# Mutating a nanobody against a Selenomonas methylesterase

The nanobody covers a patch of loops and adjoining helix on protein-glutamate methylesterase from Selenomonas, where hydrophobic side chains lie beside an arginine.

Target sequence: MQTVITGLPENFPCPVVVVQHMPAGFTNALAGRLHSVSRVQVREARDGDLLEPGCVYIAPGSHHLRVLHEAGARRIALSDEPPVGNHRPAVNVMYDSVAHLGKDVVAVILTGMGSDGREGMRKIKENGGYCIAQDEATCVVYGMPKSVIDAGLADEICPLPQIAQAIEAAVRR

Starting nanobody: QLQLVESGGGLVQAGGSMRLSCAASRNIIFYMWGWHRQAPGKQRELVAKILDGRSSAADSVKGRFTISRDNTKNTVYLQMNSLKVEDTAVYYCAAFDVEGSGWYWGQGTQVTVSS

All structures and binding changes here are computed predictions, not experimental observations. Numbering is sequential along each chain, without an antibody scheme, and residues belong to the binder unless assigned to the target. Each step is compared with the incumbent, the best design so far.

## Step 1

Does p.Val98His + p.Ser101Ile make the nanobody a weaker or a stronger binder?

Prediction: Weaker, so the start remains the incumbent. In CDR3, Val98 rests against target Gln2 and shares a backbone hydrogen bond with target Met1, while Ser101 grazes target Gln20 and Thr111. The bulkier variant cannot be placed reliably, and neither mutation can be blamed alone.

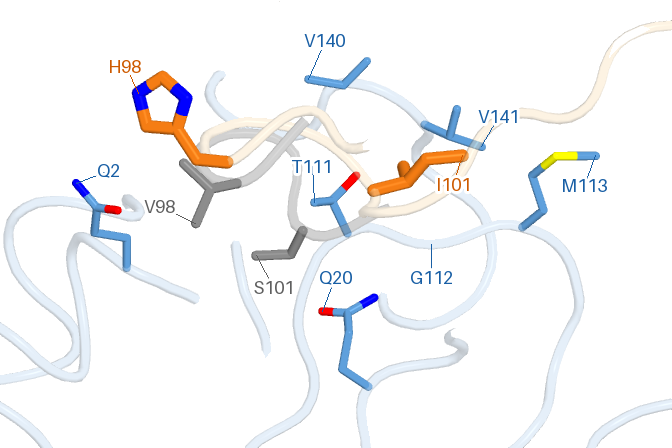
Mutations p.Val98His + p.Ser101Ile near target Gln2, Gln20 and Thr111, with old side chains gray, new ones orange and target residues blue. The close-ups each come from a single predicted structure, whose polar contacts are dashed; the discussion ignores those that don't recur across predictions.

## Step 2

Is binding enhanced by p.Ile29Asp + p.Val98Asp?

Prediction: Yes, and both mutations carry forward. Position 29 in CDR1 has no lasting target contact before or after. Asp98 loses the backbone hydrogen bond and only brushes target Met1 and Gln2, while Met32 gains packing against target Ala29. These contacts do not clearly explain the improvement.

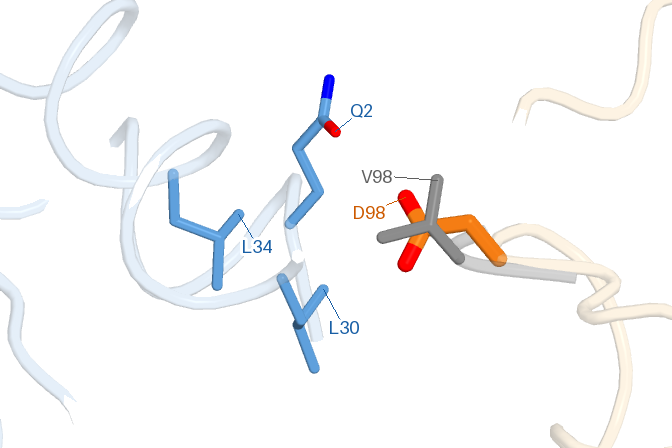
Mutation p.Val98Asp with target Gln2, Leu30 and Leu34.

## Step 3

Would p.Asp98Lys + p.Glu99Asp likely compromise or tighten the binder's hold?

Prediction: Compromise it severely, so the incumbent stays. Asp98 lightly touches target Met1 and Gln2, as Glu99 does target Val140. Reversing one charge and shortening its neighbour leaves no dependable bound structure, which such faint contacts cannot account for.

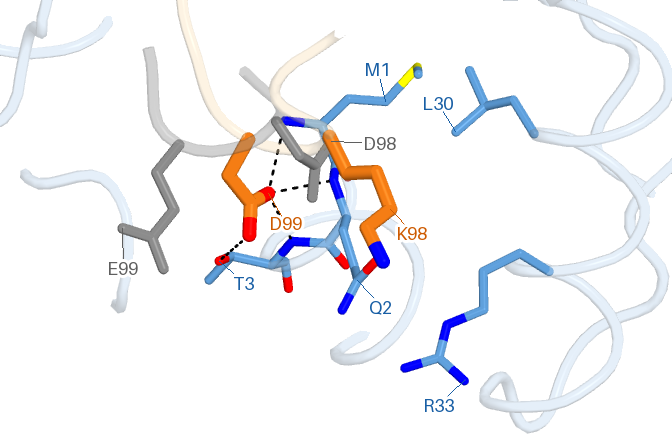
Mutations p.Asp98Lys + p.Glu99Asp with target Met1, Gln2 and Arg33.

## Step 4

What is the net effect of p.Phe96Ser + p.Asp98Glu on binding?

Prediction: Essentially none, and the pair is not kept. Phe96 in CDR3 lies against target Gln20, Met22 and Leu30, of which the small serine just reaches Met22. His36 also leaves target Phe26. New contacts may compensate, including a salt bridge from Glu98 to target Arg33 and a backbone hydrogen bond from Glu99 to target Met1.

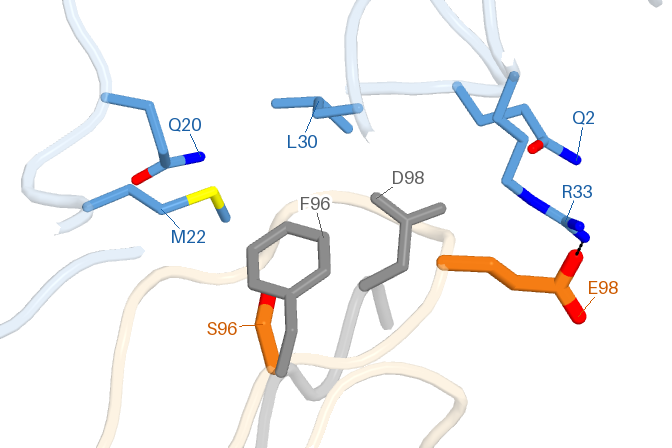
Mutations p.Phe96Ser + p.Asp98Glu with target Gln20, Met22, Leu30 and Arg33.

## Step 5

Might you tell me whether p.Tyr31Arg gives a weaker binder?

Prediction: Yes, far weaker, so tyrosine stays. Tyr31 in CDR1 leans on target Arg33, whereas the variant has no clear placement. An aromatic ring suits an arginine partner, and a second positive charge probably repels it.

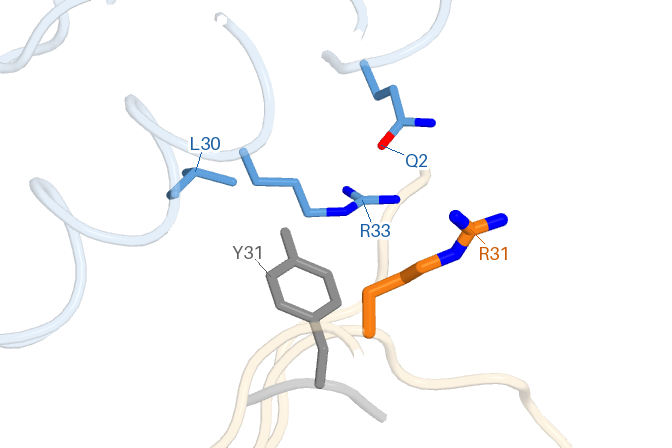
Mutation p.Tyr31Arg with target Gln2, Leu30 and Arg33.

## Step 6

Does p.Lys49Leu enhance binding?

Prediction: No, it greatly diminishes it and is dropped. Lys49 in CDR2 hydrogen-bonds to the backbone of target Gly25 and lies along target Phe26. Leucine is shorter and cannot donate that bond, which may be why no convincing complex emerges.

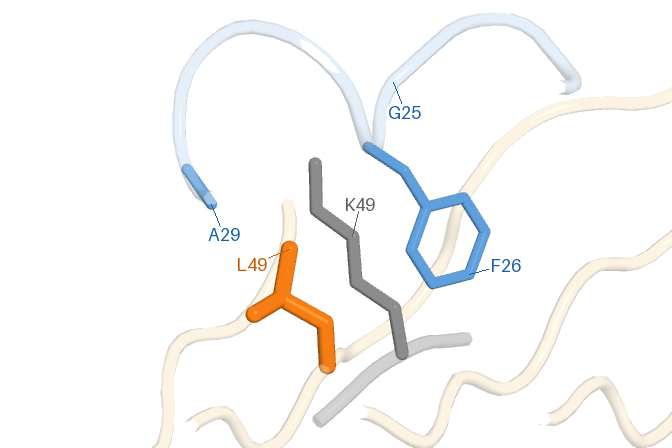
Mutation p.Lys49Leu with target Gly25, Phe26 and Ala29.

## Step 7

Would the hold on the target loosen or tighten with p.Met32Ile + p.Gly100Asn?

Prediction: Loosen sharply, so neither is kept. Met32 in CDR1 fits against target Phe26, Ala29 and Leu30, and Gly100 in CDR3 skims target Thr111 and Val140. The variant's position is uncertain. Branched isoleucine may fit less well than flexible methionine, or asparagine may restrict the loop.

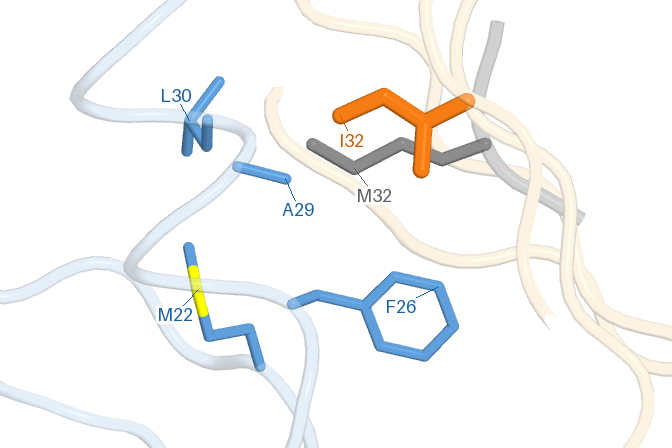
Mutation p.Met32Ile with target Met22, Phe26, Ala29 and Leu30.

## Step 8

What happens to binding overall with p.Phe96Trp + p.Glu99Ile?

Prediction: A net gain, making this the incumbent. Trp96 keeps phenylalanine's partners, target Gln20, Met22 and Leu30, and Ile99 remains at the edge of target Val140. Met32 loses target Ala29, and His36 loses target Phe26. The larger ring may cover its patch better, but this step does not separate the two mutations.

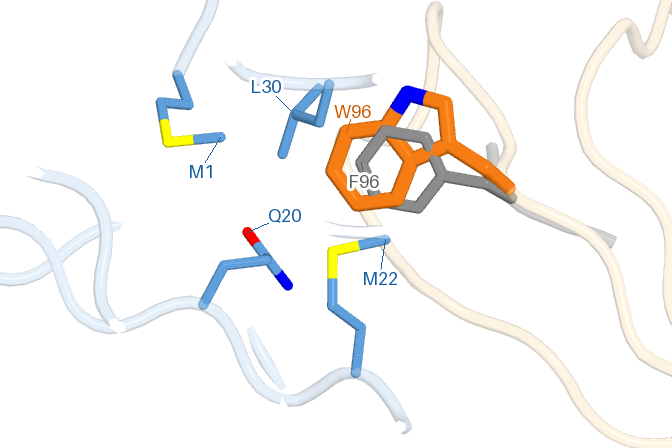
Mutation p.Phe96Trp with target Met1, Gln20, Met22 and Leu30.

## Step 9

Is the nanobody a weaker or a stronger binder with p.Tyr31Asp + p.Met32Thr?

Prediction: Much weaker, and the incumbent stands. Tyr31 both hydrogen-bonds to and rests on target Arg33, while Met32 meets target Phe26 and Leu30. The smaller, polar replacements yield no trustworthy binding geometry, plausibly because CDR1 gives up too much packing surface.

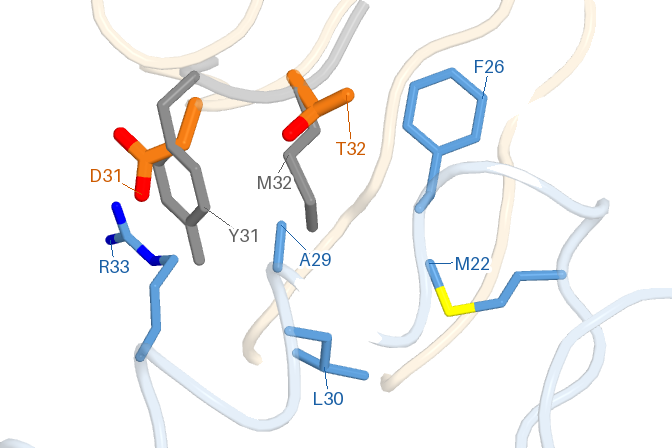
Mutations p.Tyr31Asp + p.Met32Thr, laid onto the earlier design's pose, with target Phe26, Leu30 and Arg33.

## Step 10

Is binding to the target enhanced by p.Ile28Gly?

Prediction: Yes, and it joins the incumbent. Neither residue at this CDR1 position keeps a target contact, but framework His36 regains target Phe26. Glycine may let the loop settle differently, though the contacts do not establish a cause.

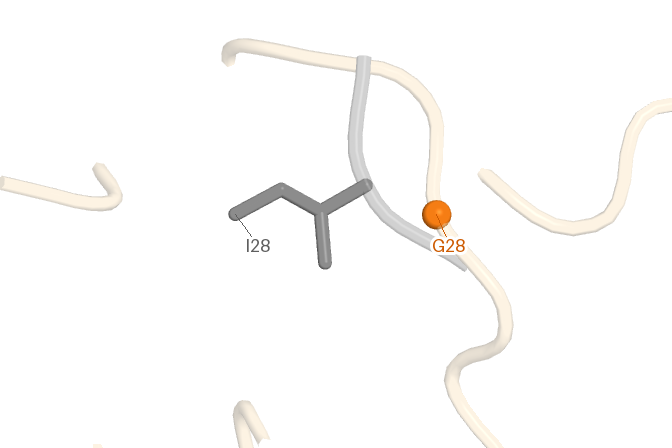
Mutation p.Ile28Gly, with no target residue close enough to draw.

## Step 11

Would p.Tyr31Asp + p.Trp103Phe likely compromise the hold?

Prediction: Yes, badly, so both are discarded. Asp31 stays against target Arg33 and adds a salt bridge. In CDR3, Phe103 retains target Pro23 and Phe26 but lacks tryptophan's reach to target Met22. Lys49 trades target Gly25 and Phe26 for target Ala29, and Gln1 leaves target Val141. These losses seem to outweigh the salt bridge and new contacts from Leu51 and Asp98.

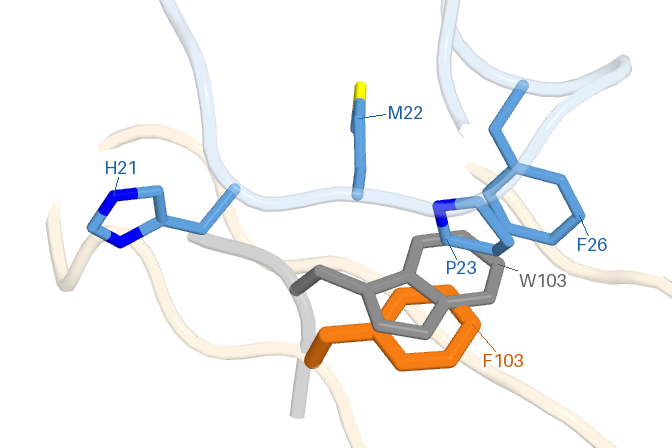
Mutation p.Trp103Phe with target Met22, Pro23 and Phe26.

## Step 12

What is the net effect when the incumbent receives p.Asp52Glu + p.Gly100Ser?

Prediction: Binding is about the same, so the incumbent remains. Lengthening Asp52 in CDR2 costs its salt bridge to target Arg33, but Asp98 takes up that role. Ser100 sits more closely on target Val140 than glycine does, while Gln1 loses target Val141. The exchanges appear to cancel.

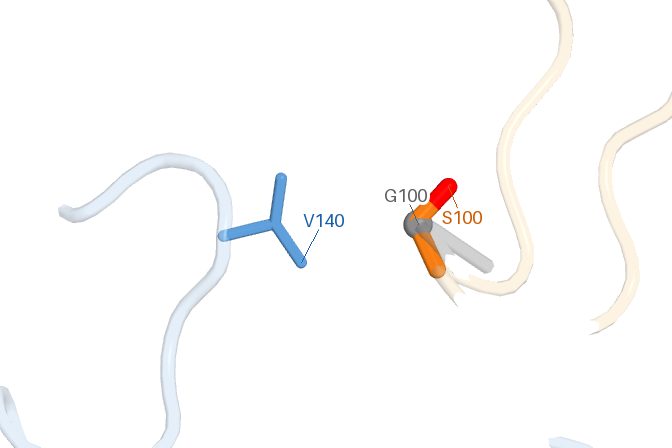
Mutation p.Gly100Ser with target Val140.

## Step 13

Could you tell me whether p.Gly102Ser + p.Trp103Arg weakens or strengthens binding?

Prediction: It weakens it greatly and is set aside. Gly102 in CDR3 scarcely meets target Gln20, whereas Trp103 spans target Met22, Pro23 and Phe26. The variant finds no reliable position. Charged arginine probably suits this hydrophobic patch poorly, although serine may contribute.

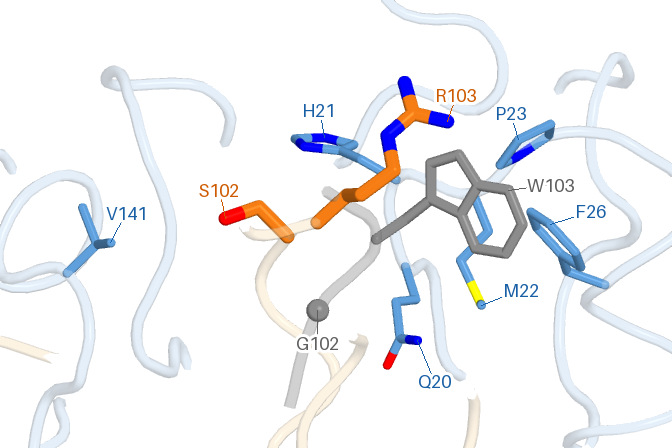
Mutations p.Gly102Ser + p.Trp103Arg with target Gln20, Met22, Pro23 and Phe26.

## Step 14

Does the p.Trp96Phe variant bind better?

Prediction: No, binding is diminished, so tryptophan stays. Both rings contact target Gln20, Met22 and Leu30, but in this incumbent Trp96 also reaches target Met1. This lone reversal supports a benefit from the larger ring in step 8.

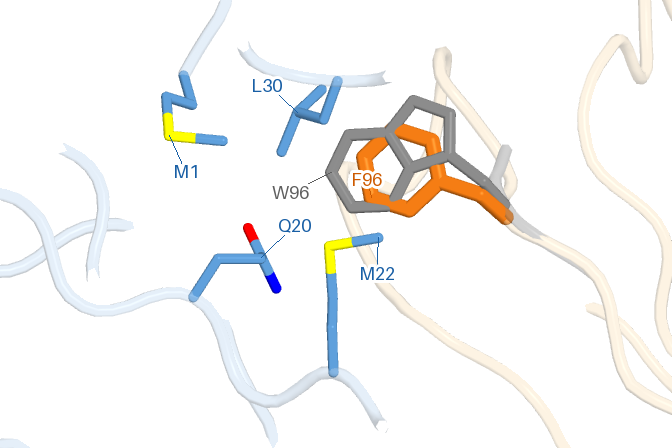
Mutation p.Trp96Phe with target Met1, Gln20, Met22 and Leu30.

## Step 15

Is p.Lys49Phe likely to compromise or tighten the hold?

Prediction: Compromise it heavily, so lysine is retained. Phenylalanine could in principle pack against target Phe26, but it cannot replace lysine's hydrogen bond to target Gly25. As with leucine, the bound arrangement is unresolved, suggesting that hydrophobicity alone is insufficient here.

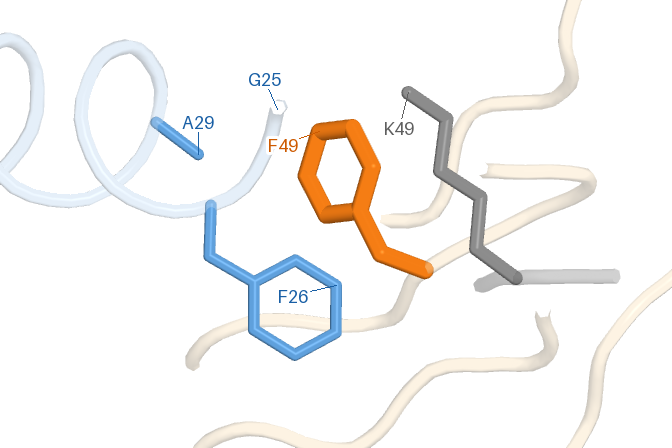
Mutation p.Lys49Phe with target Gly25, Phe26 and Ala29.

## Which design comes out best?

The incumbent from step 10 carries p.Ile28Gly + p.Ile29Asp + p.Phe96Trp + p.Val98Asp + p.Glu99Ile. It is predicted to bind far better than the start, with a confidently modelled interface.

Final sequence: QLQLVESGGGLVQAGGSMRLSCAASRNGDFYMWGWHRQAPGKQRELVAKILDGRSSAADSVKGRFTISRDNTKNTVYLQMNSLKVEDTAVYYCAAWDDIGSGWYWGQGTQVTVSS

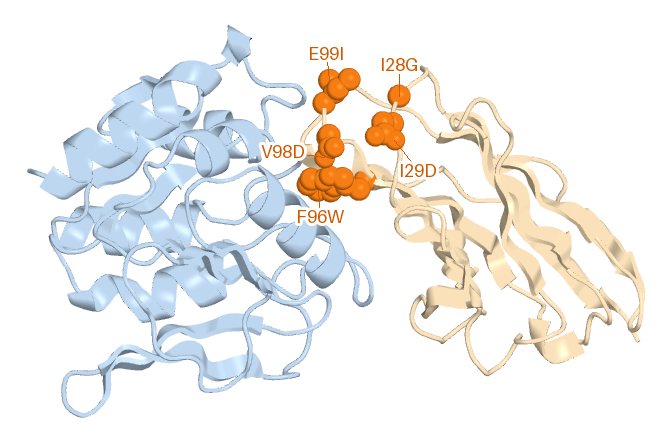
The final complex, with the target pale blue, the binder pale orange and side chains that differ from the start as orange spheres.

## What does this target want from a binder?

The predictions favor broad nonpolar coverage of target Met22, Pro23, Phe26 and Leu30. Tryptophans at binder positions 96 and 103 and a flexible Met32 supply it, supported by Leu51 and framework His36, Leu46 and Trp105. The case for Trp96 is direct, whereas those for Met32 and Trp103 rest on paired mutations.

Around that core, they favor Lys49 donating a hydrogen bond to the backbone of target Gly25, and aromatic Tyr31 against target Arg33. That arginine's acidic partner can apparently come from binder position 52 or 98. Away from the interface, Gly28 is preferred to isoleucine.

The predictions argue against hydrophobic replacements for Lys49, a positive charge at position 31, and combinations that give up Met32 or Trp103, even when a salt bridge is gained.